Biochemist: The target is ribosome-binding factor A from Candidatus Doudnabacteria: MSRRTEKVASLIQHEVGEFIIKLELPALTTISKVEITPDLKWGKLWVTVMGDDKEQKEVLSILGENLPELQRSLNQKLEMKFVPRIKFVLDHGEEYAAKINELLRKAHESR

The starting design is an 81-residue minibinder: QSLSAYQSSDLVEFLEQQYPDVDEGTVESLLDVVEEAVESPDGEELVRRFAREQGFSPKVARRLVLFLRYVRRERAEAAAQ

Here is the predicted structure of the unmutated complex.
């Protein structure tokens, strides 16, 4: 990411963290990373959820239901000409990375 | 049994996201409290007391208790296998 997109990502991460803590989420939830397109039109918010599959789905549902309010808050607080339209994506973290590494190992062994 | 590196990393990330200026000692104390709380019948109160002593908001305290419950459920499921 460029320095401009890095600054925007940092501001978004802070504001979203402040927003999420106010929600009645069923599990401890953090933003693991923010990816902003170079044109600043789109932002992807990766979230980790310390919960089972049901809790993870519920968290994503609640975040989605509150996304319009969050987007309005970002538009107001960031005082920027272009504020990215955001969406939430589940980040499985090290568990997902471990699964990917195992799949790569298996693919290597099949050589 | 201690928290996994995965559980510890996510807990630390959560705390630092809520309190960017939190010192390392407070982070280490939280990890110690949660590890004790997982094994304690009064674990939820241990976590809440720690949060109050540190000045964490009630909403943050609630998230920490949810984390504790999740860790306990995972351990109970693993023991049943």
């Amino acid at each position: 990411m460029s320095r401009r997109t890095e600054k925007v990502a940092s501001l978004i991460q802070h504001e979203v963290g402040e927003f999420i803590i106010k929600l009645e989420l069923p599990a401890l939830t953090t933003i693991s990373k923010v990816e902003i397109t170079p044109d600043l039109k789109w932002g992807k918010l990766w979230v980790t959820v310390m919960g089972d599959d049901k809790e993870q789905k519920e968290v994503l549902s609640i975040l989605g239901e509150n996304l319009p309010e969050l987007q309005r808050s970002l538009n107001q607080k960031l005082e920027m000409k272009f504020v990215p339209r955001i969406k939430f994506v589940l980040d499985h973290g090290e568990e997902y990375a471990a699964k990917i590494n195992e799949l790569l190992r298996k693919a290597h062994e099949s050589r | 049994q201690s928290l996994s590196a995965y559980q510890s990393s996510d807990l630390v990330e959560f705390l630092e996201q809520q309190y960017p200026d939190v010192d390392e000692g407070t982070v280490e104390s939280l990890l110690d409290v949660v590890e004790e709380a997982v094994e304690s019948p009064d674990g939820e109160e241990l976590v809440r007391r720690f949060a109050r002593e540190q000045g964490f908001s009630p909403k943050v305290a609630r998230r920490l208790v949810l984390f504790l419950r999740y860790v306990r459920r995972e351990r109970a499921e693993a023991a049943a296998q």

Where do they meet?

Structural biologist: Binder helices 1 and 4 cover a hydrophobic patch formed by the target's Ile21, Leu28 and Met50. Around it lie the target's Glu24 loop, a strand carrying Thr30 and Ile31, and the helical residues Glu55 and Glu94. All structures and binding outcomes here are computed, not measured.

Biochemist: What happens when the binder's Asp10 goes to Asn and Arg63 to Asn?

Structural biologist: The pair is predicted to impair binding. In the parent, our best design so far, Asp10 in helix 1 rests on target Met50, while Arg63 in helix 4 hydrogen-bonds to the target backbone at Ile20, Ile21 and Leu23. The variant has no reliable pose, and neither mutation can be singled out.

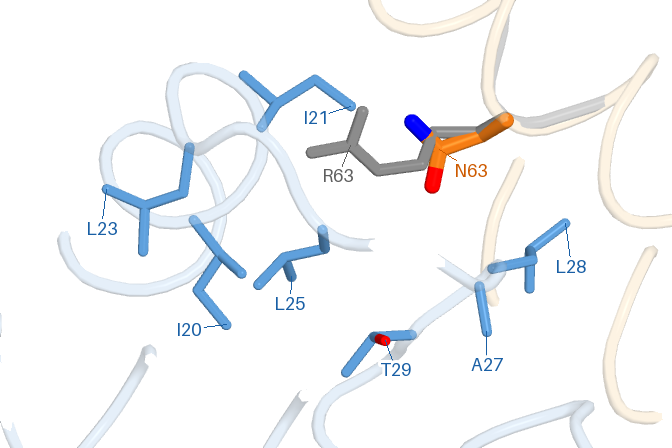
Arg63 to Asn, overlaid on the parent's pose near target Ile20, Ile21 and Leu23, with the old side chain gray, the new one orange and target residues blue. The close-ups each come from a single predicted structure, whose polar contacts are dashed; some don't hold up in repeat predictions, and the text doesn't count them.

Biochemist: And Arg73 to Asn, in helix 4?

Structural biologist: That is strongly disfavored by the calculation. Arg73 forms a salt bridge with target Glu55. Short, neutral Asn cannot replace that pairing, which may be why no dependable pose emerges.

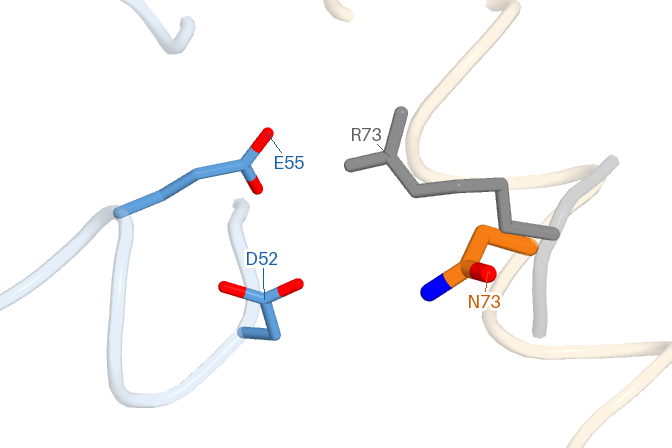
Arg73 to Asn, overlaid on the parent's pose beside target Asp52 and Glu55.

Biochemist: What about Arg73 to Lys?

Structural biologist: It is also predicted to impair binding, though less severely, and its placement is uncertain. Positive charge alone seems insufficient: target Glu55 may need arginine's reach and broad guanidinium group.

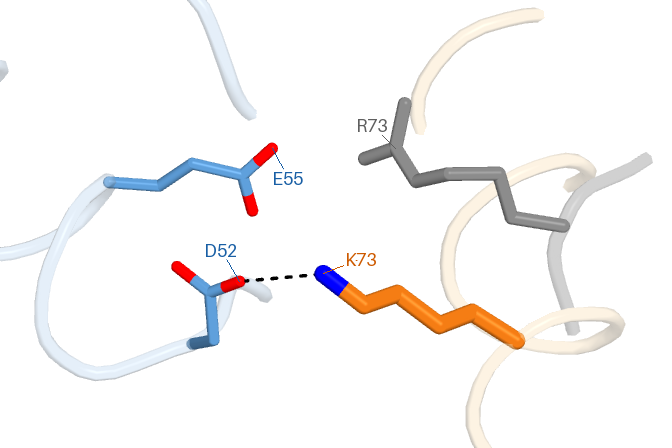
Arg73 to Lys, with target Asp52 and Glu55.

Biochemist: How does Gln7 to Met with Leu11 to Phe fare?

Structural biologist: The calculation heavily disfavors this helix 1 pair. Gln7 lies against target Met50, and Leu11 only grazes target Leu28. Added hydrophobic bulk could crowd the patch or disturb the binder's fold, but without a trustworthy pose the cause stays open.

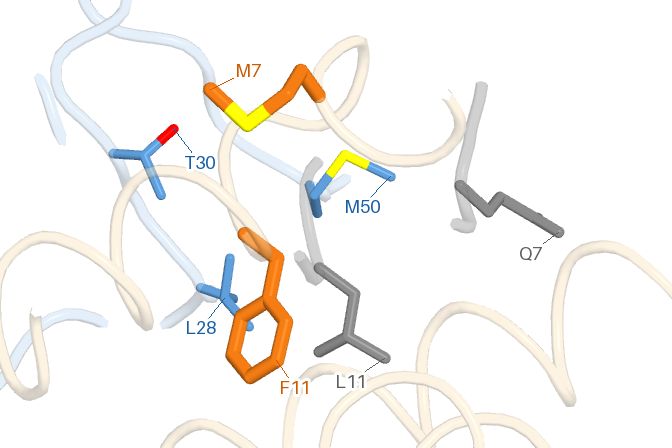
Gln7 to Met and Leu11 to Phe, overlaid on the parent's pose near target Leu28, Thr30 and Met50.

Biochemist: And Tyr6 to Phe, also in helix 1?

Structural biologist: It is predicted to improve binding greatly, and becomes the parent. Tyr6 lies against target Glu94; Phe keeps that contact and adds target Met50. Binder Asp10 gains hydrogen bonds to target Thr30 and Thr48, though binder Phe14 leaves Thr30. Removing the hydroxyl may let the ring settle against the methionine in this background.

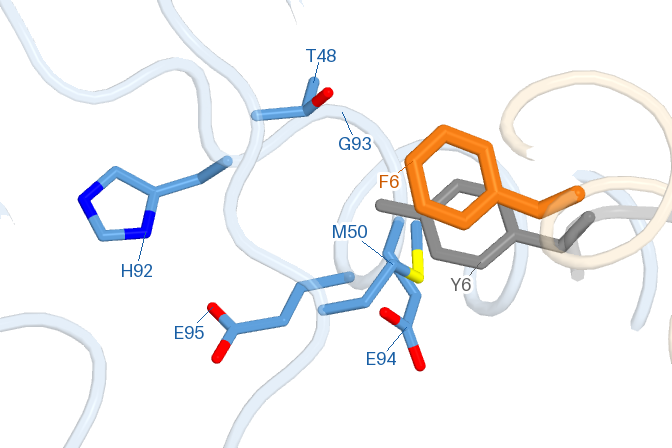
Tyr6 to Phe, among target Thr48, Met50 and Glu94.

Biochemist: Suppose Phe6 returns to Tyr while Arg63 goes to Gln?

Structural biologist: Predicted binding is about the same, so the parent stays. Tyr6 trades target Met50 for Ala97, and binder Asp10 loses its threonine hydrogen bonds. Gln63 gives up arginine's backbone bonds but finds one to target Leu25. Gln63 may offset the reversion, so tyrosine is not a liability in every combination.

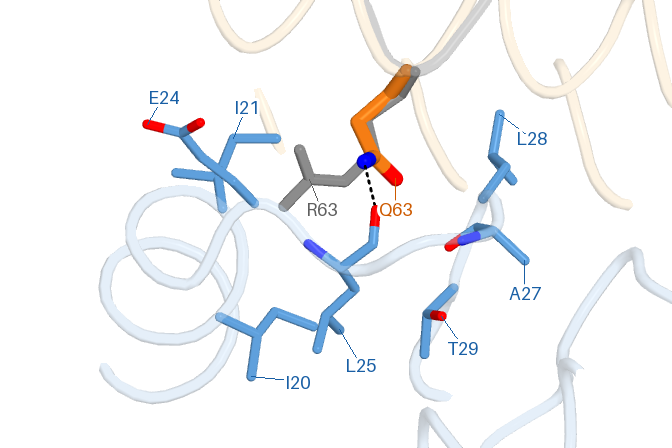
Arg63 to Gln, near target Ile21, Glu24 and Leu25.

Biochemist: What does Arg62 to Glu do in helix 4?

Structural biologist: It is predicted to impair binding. Arg62 pairs with target Glu24 and hydrogen-bonds to the target's Leu25 backbone. Glu holds no steady contact, plausibly because it faces a like charge and cannot donate that bond. Binder Lys59 picks up the Glu24 salt bridge, evidently without making up the loss.

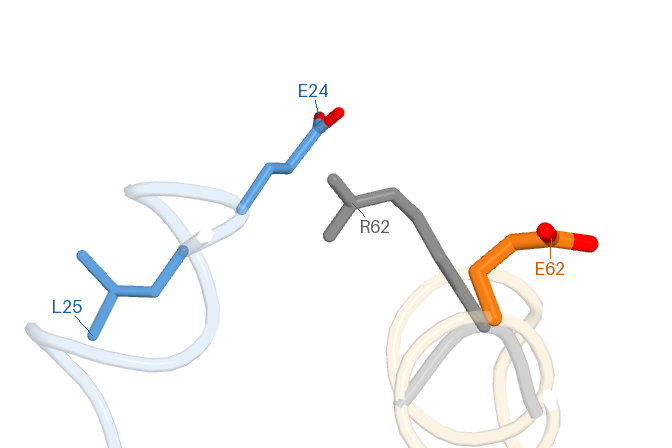
Arg62 to Glu, beside target Glu24 and Leu25.

Biochemist: And Gln17 to Asn together with Leu66 to Phe?

Structural biologist: The calculation strongly disfavors them. Gln17 in helix 1 hydrogen-bonds to the target's Ile31 backbone, and Leu66 in helix 4 sits on target Pro26 and Ala27. Asn might fall short, or Phe might crowd the loop; the pose is too uncertain to tell.

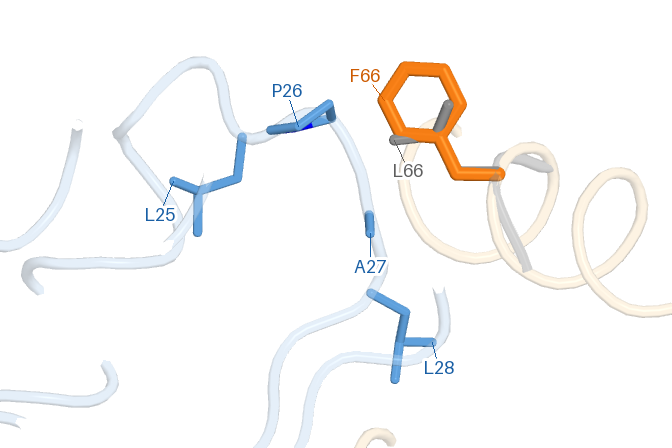
Leu66 to Phe, overlaid on the parent's pose by target Pro26, Ala27 and Leu28.

Biochemist: What about Glu13 to Arg, in helix 1?

Structural biologist: This is favored by the calculation and carried forward. Glu13 touches target Thr30, and Arg extends to target Ser32 as well. Binder Phe14 regains Thr30, while binder Asp10 loses its hydrogen bond there. Removing an acid from the side facing target Glu94 may help.

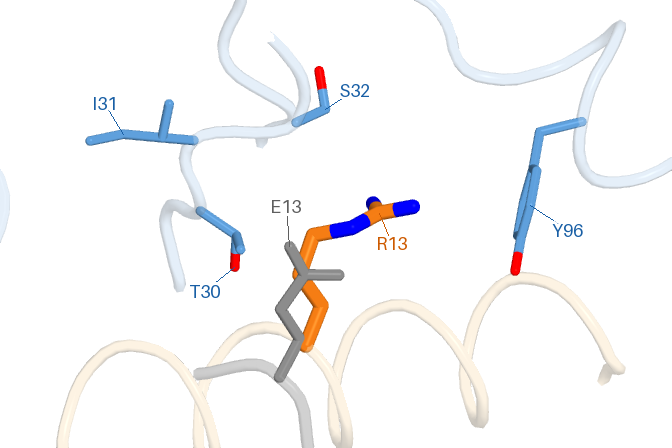
Glu13 to Arg, alongside target Thr30, Ile31 and Ser32.

Biochemist: And Asp10 to Tyr?

Structural biologist: It is predicted to impair binding severely. The ring spreads over target Leu28, Thr30 and Met50, but the hydrogen bond to target Thr48 disappears and the binder shifts. Its Phe14 leaves Leu28, and its Arg62 and Arg63 lose bonds to the target backbone. The ring seems too bulky for this spot.

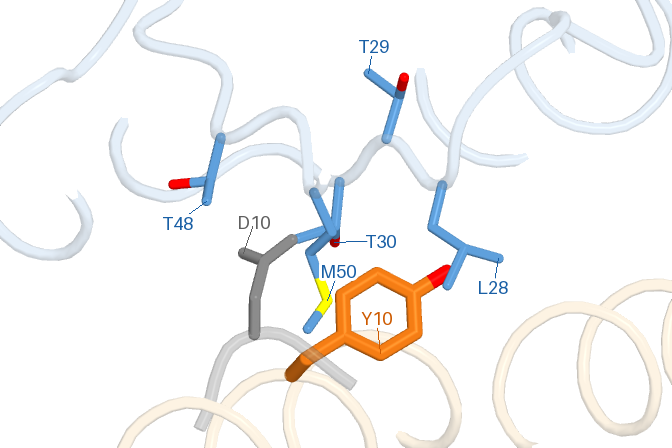
Asp10 to Tyr, against target Leu28, Thr30 and Met50.

Biochemist: How about Asp10 to Gln with Arg63 to Ser?

Structural biologist: Together they are predicted to improve binding, giving a new parent. Gln10 hydrogen-bonds to target Thr30 and Glu94 while lying against Thr48 and Met50. Ser63 abandons arginine's backbone bonds and only brushes target Ile21 and Leu28. Binder Lys59 gains a salt bridge to target Glu24, and binder Gln18 a bond to the target's Gly17 backbone. Glutamine's reach may help, but the credit belongs to the pair.

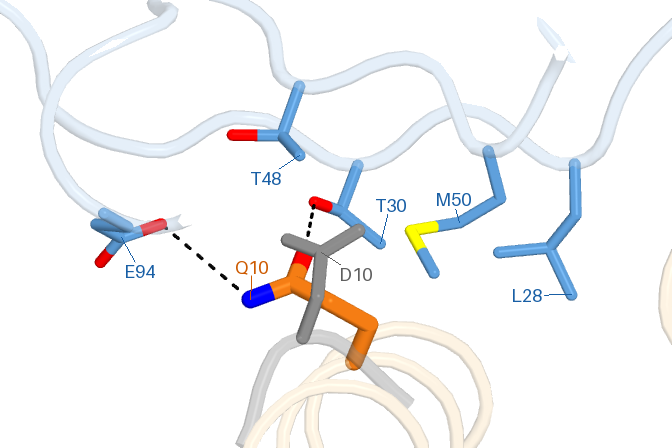
Asp10 to Gln, among target Thr30, Thr48, Met50 and Glu94.

Biochemist: Then Gln10 to Lys with Phe67 to Val?

Structural biologist: The calculation disfavors that variant. Lys10 makes a salt bridge with target Glu94 but loses the hydrogen bond to target Thr30. Val67 in helix 4 still meets target Leu28 and Met50, presumably covering less of them, and binder Phe6 slips off Met50. Either mutation could be responsible.

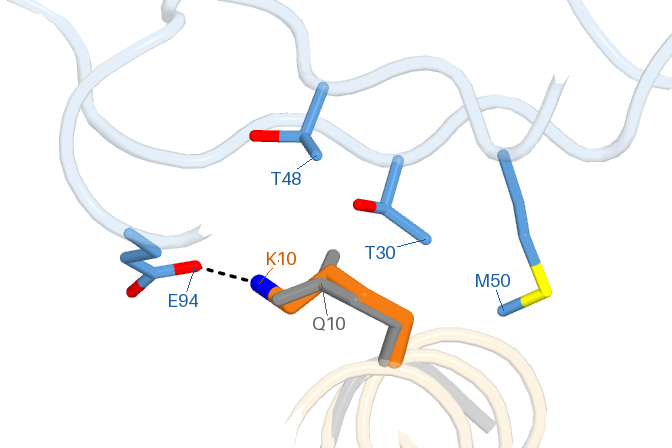
Gln10 to Lys, near target Thr30, Thr48, Met50 and Glu94.

Biochemist: What follows from Lys59 to Asn, in helix 4?

Structural biologist: Predicted binding barely changes, and Lys stays. Asn keeps the contact with target Ile21 and adds a hydrogen bond to its backbone, while both position 59 and binder Arg62 lose their salt bridges to target Glu24. Those bridges appear dispensable, or the new bond compensates.

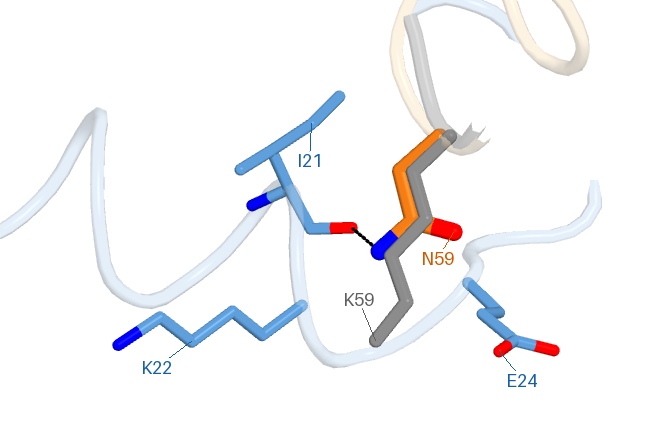
Lys59 to Asn, with target Ile21, Lys22 and Glu24.

Biochemist: And Gln10 to Glu?

Structural biologist: The calculation is indifferent, so Gln remains. Glu loses the hydrogen bond to target Glu94 but keeps the one to Thr30, along with the packing against Thr48 and Met50. Length and hydrogen bonding may count for more here than neutrality.

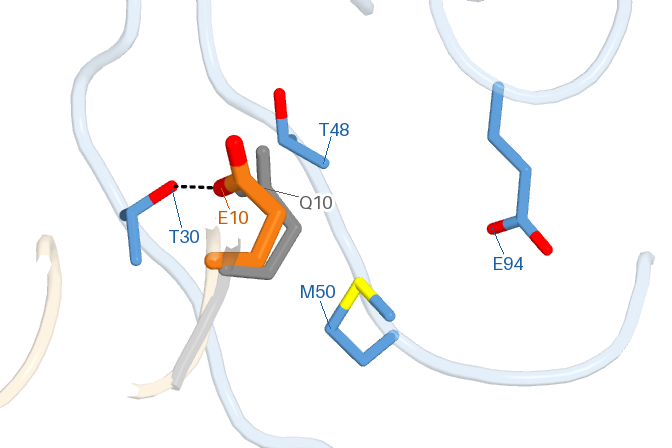
Gln10 to Glu, among target Thr30, Thr48, Met50 and Glu94.

Biochemist: What about Arg13 to Lys?

Structural biologist: Predicted binding holds level, and Arg is kept. In this parent, Arg13 touches target Thr30 and forms a salt bridge with target Glu94. Lys retains only the Thr30 contact, suggesting the bridge adds little.

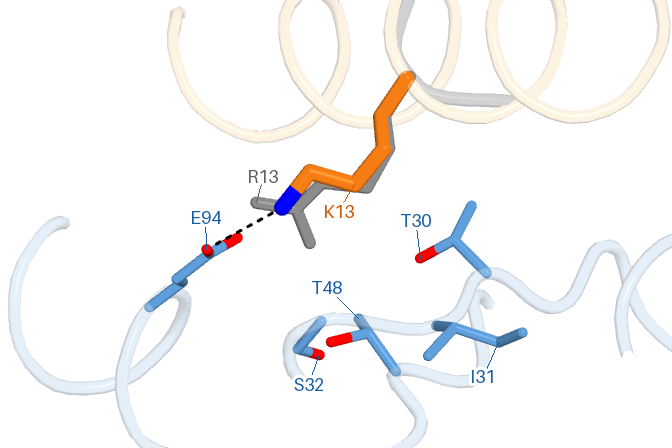
Arg13 to Lys, near target Thr30, Ser32 and Glu94.

Biochemist: And Gln18 to Thr, in helix 1?

Structural biologist: It is neutral in the calculation and is not adopted. The shorter Thr loses the bond to the target's Gly17 backbone and scarcely reaches target Ile21, so these contacts seem to contribute little.

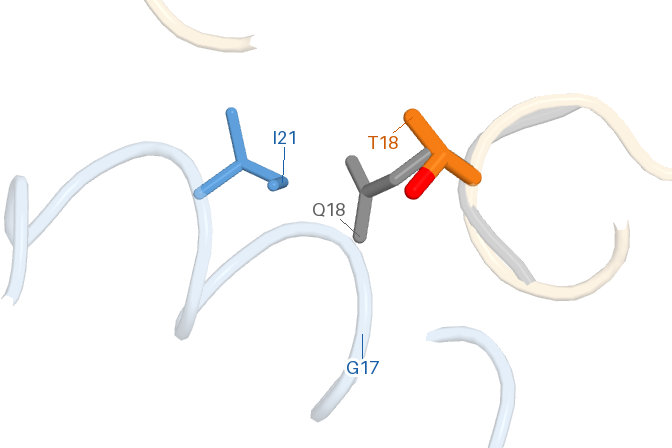
Gln18 to Thr, beside target Gly17 and Ile21.

Biochemist: How does Phe14 to Asn fare, on the same helix?

Structural biologist: It is predicted to impair binding. Phe14 covers target Ile21 and Leu28. Asn keeps Leu28 and hydrogen-bonds to target Thr30 and the Thr29 backbone, but leaves Ile21, and binder Gln10 loses its own bond to Thr30. The new polar contacts apparently cannot repay the lost hydrophobic cover.

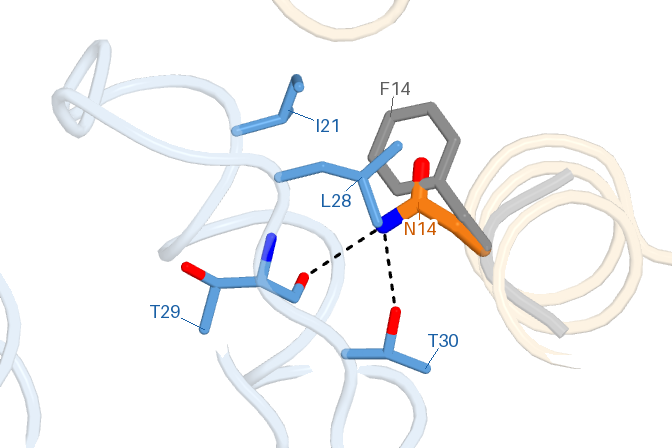
Phe14 to Asn, with target Ile21, Leu28, Thr29 and Thr30.

Biochemist: And Arg13 to Leu?

Structural biologist: Predicted binding is essentially unchanged, and the parent stands. Leu keeps the contact with target Thr30 without any bridge to target Glu94. Since Arg, Lys and Leu perform alike, the earlier gain probably owes more to losing Glu13 than to adding positive charge.

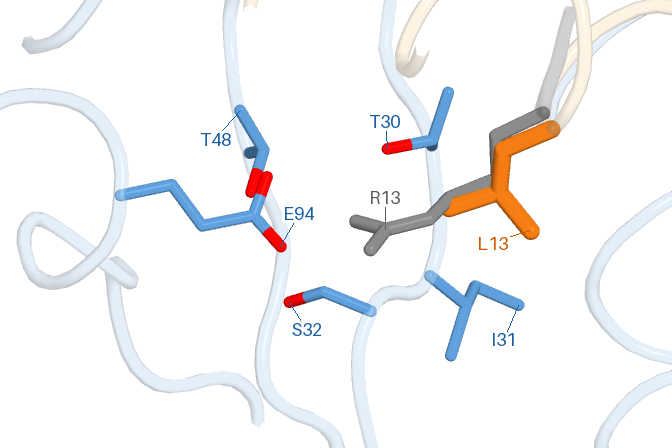
Arg13 to Leu, near target Thr30, Ser32 and Glu94.

Biochemist: Which design comes out best overall?

Structural biologist: The one carrying Tyr6 to Phe, Asp10 to Gln, Glu13 to Arg and Arg63 to Ser. Its modelled interface is confident, and it is predicted to bind far better than the starting design.

Its sequence is: QSLSAFQSSQLVRFLEQQYPDVDEGTVESLLDVVEEAVESPDGEELVRRFAREQGFSPKVARSLVLFLRYVRRERAEAAAQ

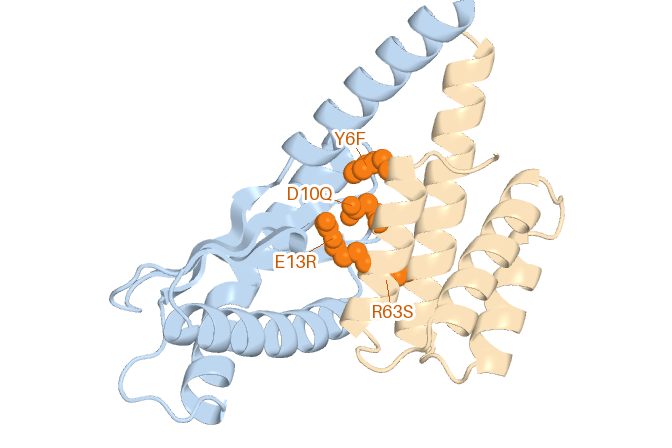
The final complex, with the target pale blue, the binder pale orange and side chains that differ from the start as orange spheres.

Biochemist: So what does this target want from a binder?

Structural biologist: The predictions favor hydrophobic cover over its central patch: binder Phe14 on Ile21 and Leu28, and binder Phe6 by Met50 and Glu94. At binder position 10 they favor a slender polar side chain, Gln or Glu, that bonds to target Thr30. Around the rim they favor Arg73 facing target Glu55 and Arg62 against the target's Glu24 loop.

The binder's Gln7, Gln17, Leu66 and Phe67 also line the interface, but their mutations are disfavored only in pairs, so their individual importance is uncertain. Positions 18 and 59 tolerate the smaller polar residues tried, position 13 accepts Arg, Lys or Leu, and position 63 can do without arginine in some combinations.

The predictions argue against an acid at binder position 13 or 62, a bulky ring at 10, a small polar residue at 14, and replacing Arg73, even with lysine.